# A helical minibinder against GMP synthase

The target is a protein from Micrococcales annotated as glutamine-hydrolyzing GMP synthase, an enzyme of guanine nucleotide synthesis. The sequence used here may represent a single domain.

Target sequence: MTTSEMPERTALAFRHVHFEDLGIIEPLLRERGYRVEYVDLGVEAIDIERVDDADLMIVLGGPIGVNDTDEYPFLHASKEAVAHRVRSARPLLGVCLGAQLIAEALGGQVRPTGAVEIGYAPLDLTTHGLDSPLRALEGMPVLHWHGDAFTIPVGTRRLASTPGFPNQAFSTDTVLALQFHLEADHRAIGNWLIGHAHELHHNGIDPRIIREDARAYGPELERAARSVIATWLESVEPATPAA

Starting binder, 64 residues: MSKEEIEKLEKLSEEFFSKAKRFVYSLRKQFKDNEEIGMMLFNLDDFIHEVEDFFDKIFRKLKK

Folding the sequences together gives this model.
Amino acid sequence: MTTSEMPERTALAFRHVHFEDLGIIEPLLRERGYRVEYVDLGVEAIDIERVDDADLMIVLGGPIGVNDTDEYPFLHASKEAVAHRVRSARPLLGVCLGAQLIAEALGGQVRPTGAVEIGYAPLDLTTHGLDSPLRALEGMPVLHWHGDAFTIPVGTRRLASTPGFPNQAFSTDTVLALQFHLEADHRAIGNWLIGHAHELHHNGIDPRIIREDARAYGPELERAARSVIATWLESVEPATPAA
Amino acid sequence: MSKEEIEKLEKLSEEFFSKAKRFVYSLRKQFKDNEEIGMMLFNLDDFIHEVEDFFDKIFRKLKK
């Protein structure tokens, strides 16, 4: 099979903070033949032609808010690029801040809640969530790290909730948007604990608890997360791998 | 209840919640500059989705 004529797939990831990268998703993408490229937002300009050329676009998390455009003007270009990708109906994955940007692009609203959700906790899957790749996460504590919430855009499918934040995930035929950090590599949780240390202290959250939970839940969660992402990728990739 | 009757009710539910969500969306746009009303409408949107999921669970059980 396969010759040098087989087209290479490109995955383009928008990154806000170096340690909130693709995590456990990156090796999965490379195993599936994706060339992984990052755009470091706030440092690099967005090239819309690269967005159009990407077979998969990912928007990652970060410690800024969707509405912080005055303080972080690059967010104007980010929002334009996300809206462009949404209109093209091509594969798009959003995590945390990235999910919130996608929600806004689809007509949803993003607001701070006055609360935070940080640490490992399970999801309550909706009926659509049970019929989606997220089924693999049933009963599994996942990593949460957010304070803002989004509304579910009209015409999209709500997939998951938690008691404090009813909107944890939504999808379209080509979009998967996750408020929680399915990508986080539990082996690298230390980077998160350092990078968000002031937030943890401000909210009275003990980093030792998160470290222990990453050790306890991380290995099985990684296996489930890889299943989620692999299943989702199969549903959005062009049906040409046999060609 | 027959499978056809369940599917009919499910379709009615989908139509009802689709209209409800679009109505709240329109209100959120109309009141985007009012913080208090905006918060109420944000919470109402959440509530509508929770009720929709409740009915989805009922239909899922009926189709088993």
């Amino acid at each position: 099979m396969t010759t040098s004529e087989m087209p290479e797939r490109t995955a383009l990831a928008f990154r806000h903070v170096h340690f909130e990268d693709l995590g456990i998703i990156e090796p999965l993408l490379r195993e599936r033949g994706y060339r992984v490229e990052y755009v470091d937002l706030g440092v690099e300009a967005i090239d819309i032609e690269r967005v159009d050329d990407a077979d998969l676009m990912i928007v990652l998390g970060g410690p800024i808010g969707v509405n912080d455009t005055d303080e972080y003007p690059f967010l104007h270009a980010s929002k334009e690029a996300v809206a462009h990708r949404v209109r093209s109906a091509r594969p798009l994955l959003g995590v945390c801040l990235g999910a919130q940007l996608i929600a806004e692009a689809l007509g949803g609203q993003v607001r701070p809640t006055g609360a935070v959700e940080i640490g490992y906790a399970p999801l309550d899957l909706t009926t659509h969530g049970l019929d989606s790749p997220l089924r693999a996460l049933e009963g599994m504590p996942v990593l949460h790290w957010h304070g803002d919430a989004f509304t579910i855009p009209v015409g999209t499918r709500r997939l998951a909730s938690t008691p404090g934040f009813p909107n944890q995930a939504f999808s379209t035929d080509t979009v998967l948007a996750l408020q929680f950090h399915l990508e986080a590599d539990h082996r690298a949780i230390g980077n998160w604990l350092i990078g968000h240390a002031h937030e943890l202290h401000h909210n009275g959250i003990d980093p030792r608890i998160i470290r222990e939970d990453a050790r306890a839940y991380g290995p099985e969660l990684e296996r489930a997360a890889r299943s989620v992402i692999a299943t989702w990728l199969e549903s959005v990739e062009p049906a040409t791998p046999a060609a | 209840m027959s499978k056809e009757e369940i599917e009919k009710l499910e379709k009615l539910s989908e139509e009802f919640f689709s209209k409800a969500k679009r109505f709240v969306y329109s209100l959120r746009k109309q009141f985007k500059d009012n913080e208090e009303i905006g918060m109420m409408l944000f919470n109402l949107d959440d509530f509508i989705h929770e009720v929709e999921d409740f009915f989805d669970k009922i239909f899922r059980k009926l189709k088993k």

The site is built largely from loops, including Gly107 to Gln109, Thr151, Ile152, Val154, Arg158, Pro166 and Asn167. Strands contribute Arg111, Ala149 and Phe150, and a helical edge carries Thr127, His128, Asp131 and Arg135. The binder lays its second helix across this surface, while its first helix reaches the region around Gly107 and Val154.

All structures and effects on binding described here are computed judgments of a predicted interface, not measurements. Each round changes the running best, initially the starting binder, and is compared with it.

## Round 1: K21R/D45K/K57Y

K21R/D45K/K57Y is predicted to weaken binding sharply, and no reliable bound arrangement emerges. In the starting binder, Lys21 and Lys57 only graze the target, whereas Asp45 rests against target Thr151. Reversing the charge at that closer position is a plausible cause, but the three changes cannot be separated.

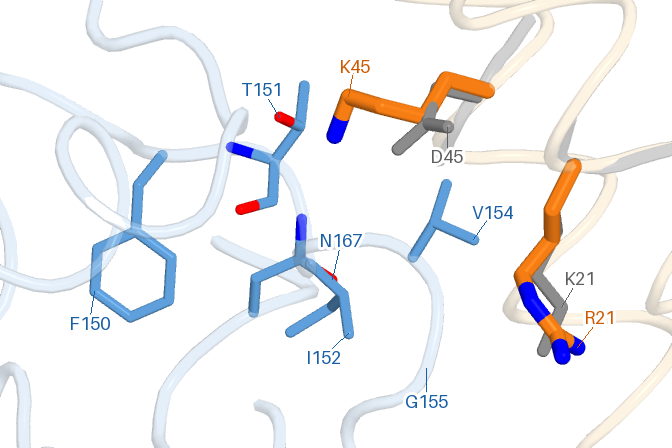
D45K and K21R laid onto the earlier pose near target Thr151 and Val154, with old side chains gray, new ones orange and target residues blue. Only one of the repeated predictions is pictured each time, with dashes for its possible hydrogen bonds; the text follows the consensus of the predictions, so the two can differ.

## Round 2: D46W/R60E

With D46W/R60E, predicted binding falls steeply, again without a dependable pose. Binder Asp46 had lain against target Pro166 and hydrogen-bonded to Asn167, while binder Arg60 formed a salt bridge with target Asp131. Tryptophan may be too bulky for the first site, and glutamate would bring a like charge to the second.

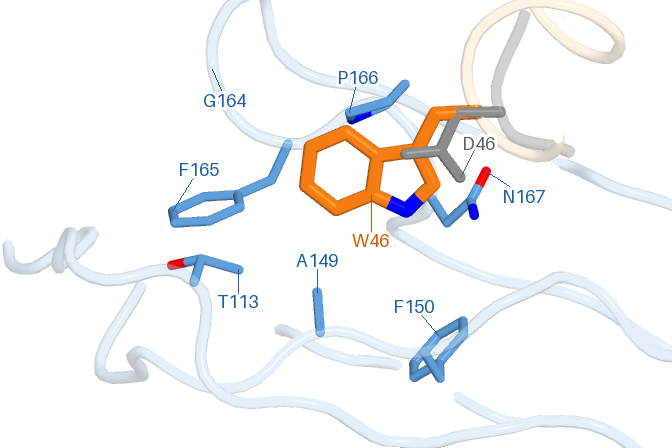
D46W beside target Ala149, Pro166 and Asn167.

## Round 3: R22L/D45I/E50Q

R22L/D45I/E50Q is also expected to weaken binding greatly, leaving the binder's placement uncertain. Its Arg22 and Glu50 had made only glancing contacts, and Asp45 had packed on target Thr151. As in round 1, an acidic side chain is removed from position 45, which hints at its value without isolating it.

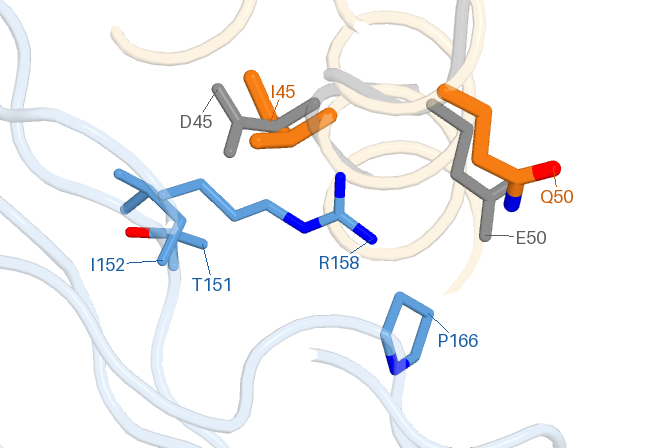
D45I and E50Q near target Thr151, Arg158 and Pro166.

## Round 4: D46E/K57I

For D46E/K57I, the prediction is much weaker binding. Binder Glu46 still touches target Pro166 but loses the hydrogen bond to Asn167, while position 57 remains peripheral. Because glutamate keeps the charge and adds a methylene group, the result suggests that side-chain length matters at position 46.

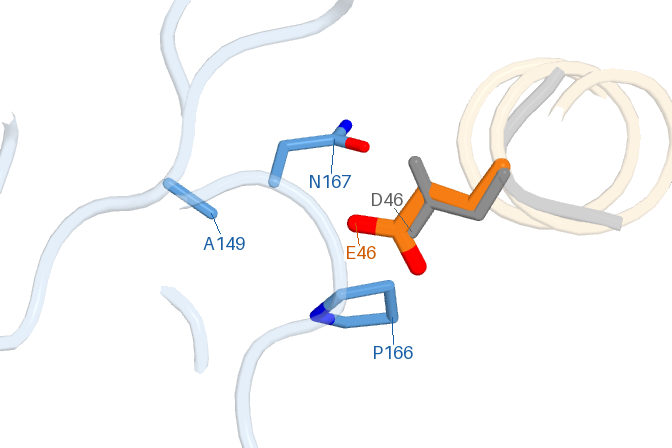
D46E with target Ala149, Pro166 and Asn167.

## Round 5: E35V/R60Q

E35V/R60Q is predicted to weaken binding. Valine gives up the salt bridge from binder Glu35 to target Arg111. Glutamine at 60 stays against target Thr127 but cannot pair ionically with Asp131. Relief from the nearby positive charge of target Arg135 apparently does not repay these losses, and the starting binder remains the running best.

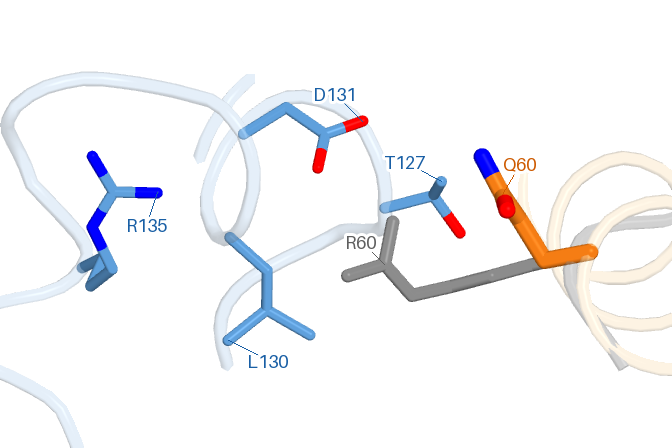
R60Q among target Thr127, Leu130, Asp131 and Arg135.

## Round 6: M39L/E50D

M39L/E50D is predicted to strengthen binding and becomes the running best. Binder Leu39 packs against target Arg111, which methionine had only brushed, and Asp50 forms a salt bridge with target Arg158 that the longer glutamate did not.

Neighboring binder residues adjust too. Arg158 gains a hydrogen bond from the backbone of Asp46 and a salt bridge from Asp53, which releases the backbone of target Thr127. Binder Asp56 now hydrogen-bonds to target His128. Better organization around both arginines probably helps, though neither change is tested alone.

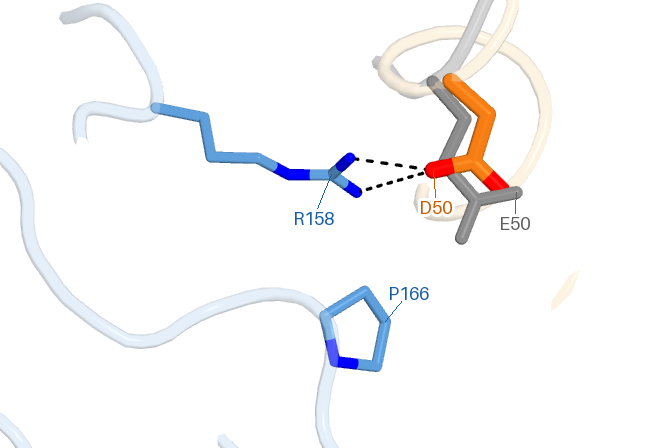
E50D next to target Arg158 and Pro166.

## Round 7: R28M/G38A

R28M/G38A leaves predicted binding essentially unchanged and is not kept. In the running best, Arg28 only skims the target loop around Gln109. Methionine packs on that glutamine, while Ala38, like glycine, hardly reaches target Arg111. Elsewhere, binder Glu52 gains a salt bridge with target Arg157, but Lys21 approaches the same positive charge and His49 loses its packing on target Arg158. These shifts may cancel.

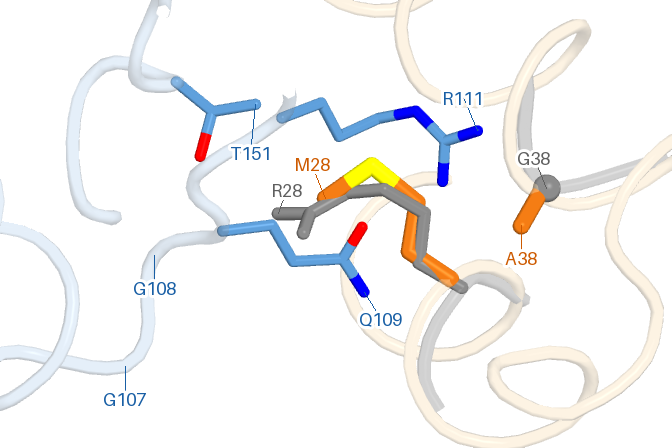
R28M and G38A facing target Gly107, Gln109 and Arg111.

## Round 8: Y25D

The single change Y25D strengthens predicted binding and is carried forward. Binder Tyr25 had covered target Gly107 and Val154, whereas aspartate touches only Val154. Binder Arg28 and Lys29 now hydrogen-bond to the backbone of Gly107, and Arg28 packs on target Gln109. Removing the ring seems to let these side chains reach the loop, so the benefit may be largely indirect.

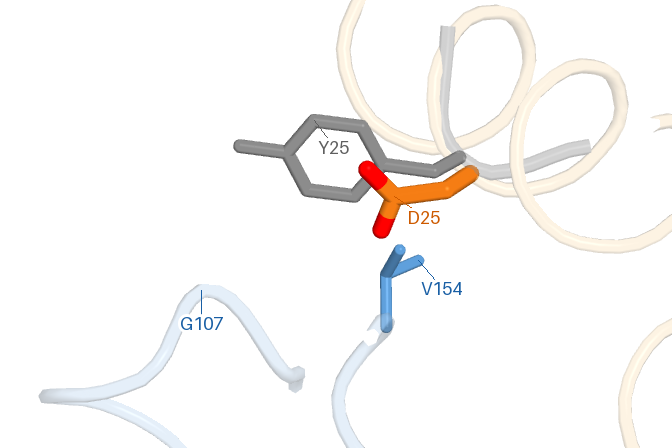
Y25D beside target Gly107 and Val154.

## Round 9: G38S

G38S has no clear effect on predicted binding. The new serine on the binder hydrogen-bonds to target Gln109 and Arg111, where glycine made little contact. Such bonds can bring little net gain when they replace bonds to water, although the contacts alone do not explain this result. The running best keeps glycine.

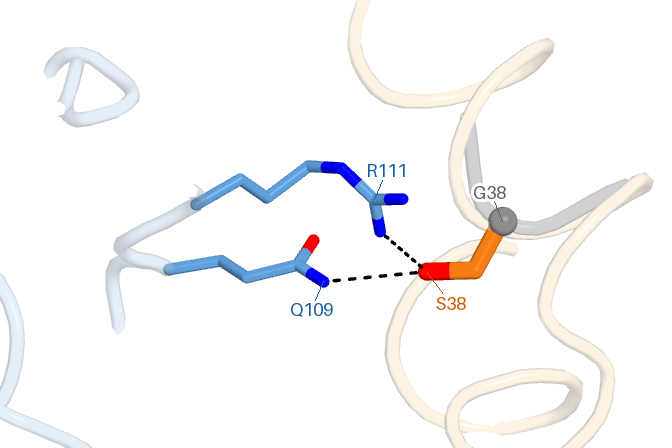
G38S with target Gln109 and Arg111.

## Round 10: R28E/E35A/R60Q

R28E/E35A/R60Q brings a large predicted loss of binding. Binder Glu28 still packs on target Gln109 but lacks arginine's hydrogen bonds to that residue and the Gly107 backbone. The other changes remove the salt bridges to target Arg111 and Asp131, as in round 5. A new pairing of binder Glu52 with target Arg157 evidently cannot offset losses spread across the site.

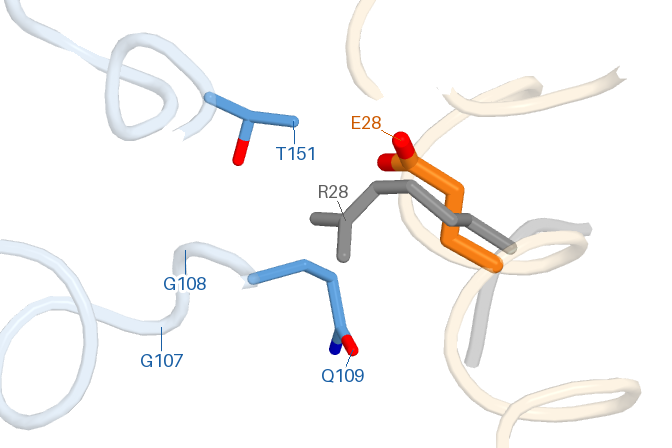
R28E near target Gly107, Gln109 and Thr151.

## Round 11: F42Q

On its own, F42Q is predicted to weaken binding severely. Binder Phe42 lies against target Gln109, Arg111, Ala149, Phe150 and Thr151, and glutamine retains only Arg111 and Thr151. Binder Arg28 and Lys29 also lose their hydrogen bonds to the Gly107 backbone. The broad nonpolar ring appears both to fill this patch and to steady the neighboring contacts.

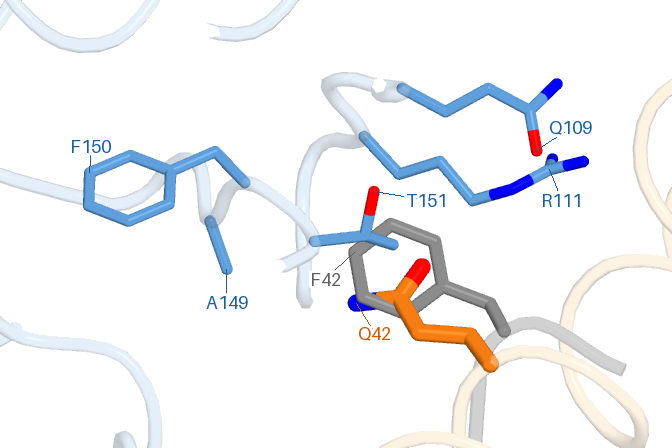
F42Q against target Gln109, Arg111, Ala149, Phe150 and Thr151.

## Round 12: R28S/F42D/D53N

Combining R28S/F42D/D53N gives far weaker predicted binding. Binder Ser28 makes no lasting contact. Asp42 forms a salt bridge with target Arg111, but leaves Ala149 and Phe150, and binder Glu35 loses its own bridge to that arginine. Binder Asn53 trades the ionic link to target Arg158 for a hydrogen bond to the Thr127 backbone. Given round 11, losing the ring could account for much of the decline.

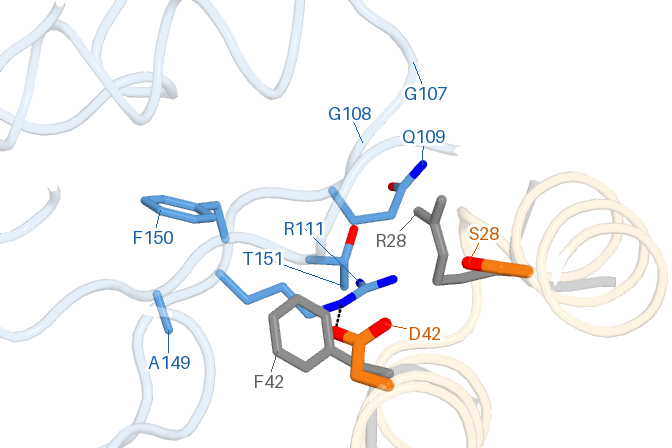
F42D and R28S with target Gly107, Gln109, Arg111, Ala149 and Phe150.

## Round 13: K21I/G38S/D46N

K21I/G38S/D46N is predicted to strengthen binding, and all three changes enter the running best. Binder Ile21 barely meets target Val154, and Ser38 again hydrogen-bonds to target Gln109 and Arg111. Binder Asn46 preserves aspartate's contacts with target Arg158, Pro166 and Asn167, while Lys29 loses its hydrogen bond to target Gly107.

The contacts do not reveal the source of the gain, since G38S alone was neutral. They do suggest that position 46 can dispense with charge if its length and hydrogen bonding are preserved.

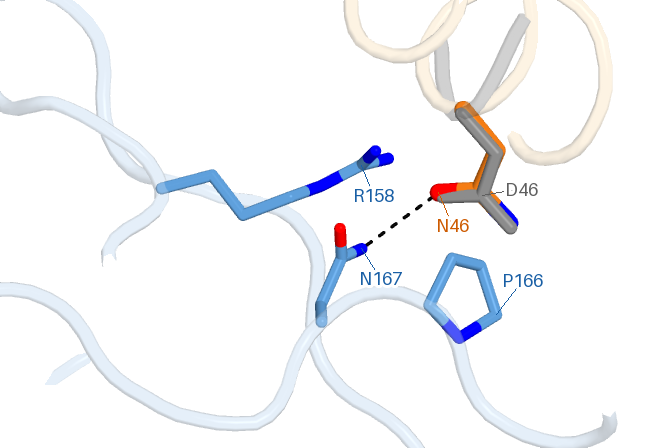
D46N beside target Arg158, Pro166 and Asn167.

## Round 14: R22K/E35R/F42M

Binding is predicted to weaken with R22K/E35R/F42M. Binder Lys22 keeps arginine's packing on target Val154, but Arg35 replaces the salt bridge to target Arg111 with a like-charge encounter. Binder Met42 covers most of the phenylalanine's patch, missing Gln109, and Asp45 slips off target Thr151. Methionine seems a closer substitute than the polar residues tried at 42, though its effect is entangled with the charge reversal.

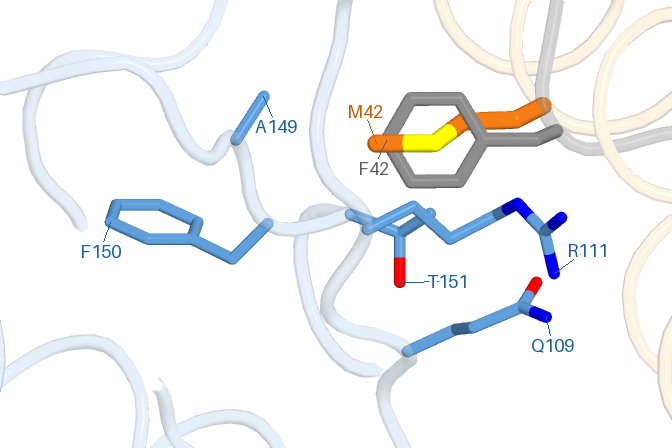
F42M against target Gln109, Arg111, Ala149, Phe150 and Thr151.

## Round 15: D53E

D53E leaves predicted binding about level and is not adopted. The longer side chain on the binder gives up the salt bridge to target Arg158, stays against Thr126, and hydrogen-bonds to both the side chain and backbone of Thr127. Binder Asp56 also settles against Thr127. One set of polar contacts appears to substitute for another.

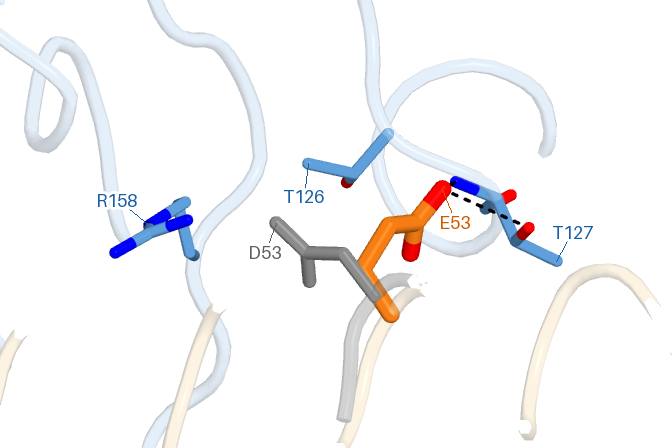
D53E among target Thr126, Thr127 and Arg158.

## Round 16: L39F/D50L

L39F/D50L is predicted to weaken binding greatly. Binder Phe39 packs on target Arg111 as leucine did, but Leu50 exchanges the salt bridge with target Arg158 for packing on Pro166. Binder His49 and Glu52 make new polar contacts with Arg158, while the Asn46 backbone lets go of it and Asp56 loses its hydrogen bond to target His128. Disruption of this network is a likely cause, although the larger residue at 39 may contribute.

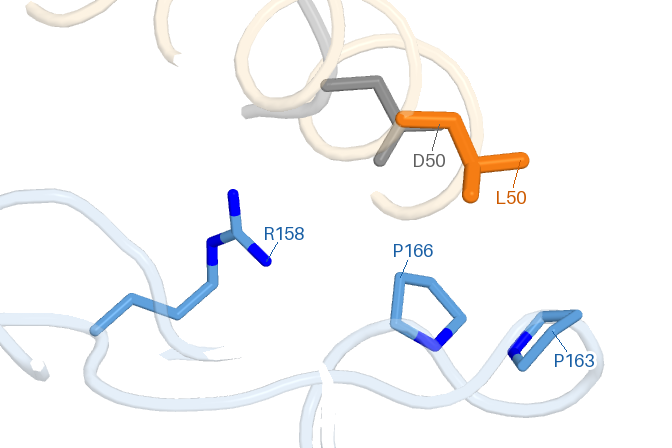
D50L near target Pro163, Pro166 and Arg158.

## Round 17: D45S/D53K

With D45S/D53K, predicted binding drops heavily and no trustworthy pose is found. Binder Asp45 had packed on target Thr151, and Asp53 had paired with target Arg158. In that arrangement, lysine at 53 would face a like charge. Repulsion is a reasonable explanation, but the loss of Asp45 may matter as well.

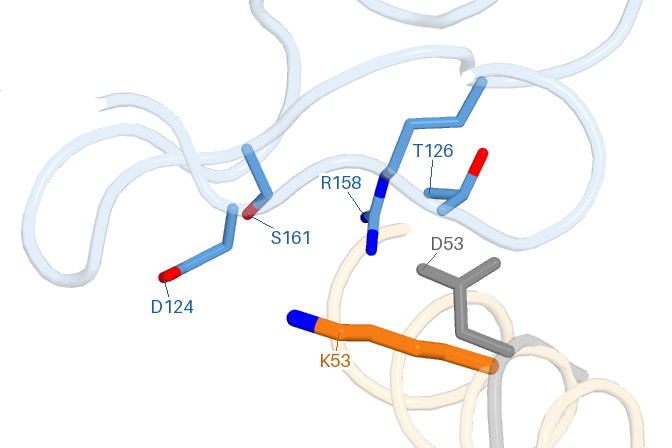
D53K laid onto the earlier pose near target Asp124, Thr126, Arg158 and Ser161.

## The resulting design

The best design overall comes from round 13 and carries K21I/Y25D/G38S/M39L/D46N/E50D. Its interface is modelled with confidence, and it is predicted to bind much more strongly than the starting binder.

Final sequence: MSKEEIEKLEKLSEEFFSKAIRFVDSLRKQFKDNEEISLMLFNLDNFIHDVEDFFDKIFRKLKK

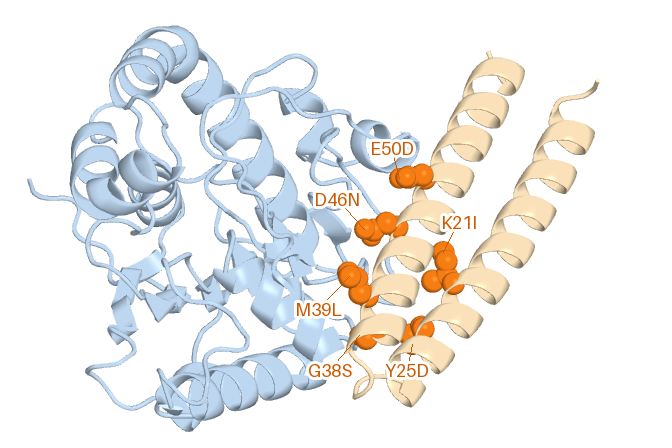
The whole final complex, with the target pale blue, the binder pale orange and side chains that differ from the start as orange spheres.

## What this target wants from a binder

The predictions favor a nonpolar anchor surrounded by well-placed polar groups. The clearest anchor is binder Phe42, lying over target Ala149, Phe150 and their neighbors, where polar replacements fare badly. Nearby, target Arg111 is suited by an acid at binder position 35 and leucine at 39, with serine tolerated at 38. On the first helix, aspartate is preferred to tyrosine at 25, probably because it lets Arg28 reach the target's Gly107 loop.

Farther along the binder, the favored designs have aspartate or asparagine at 46, short enough to fit by target Pro166 and hydrogen-bond to Asn167. Asp50 pairs with target Arg158, position 53 accepts either acid, and Arg60 pairs with target Asp131. Binder Asp45 is worth retaining, since every variant replacing it lacks a reliable pose, although none changes it alone.

The predictions argue against positive charges facing target Arg111 or Arg158, longer side chains at binder position 46, and giving up the salt bridges at 35, 50 and 60. Most of that evidence comes from combined changes, so it is less secure than the case for Phe42 and Asp25.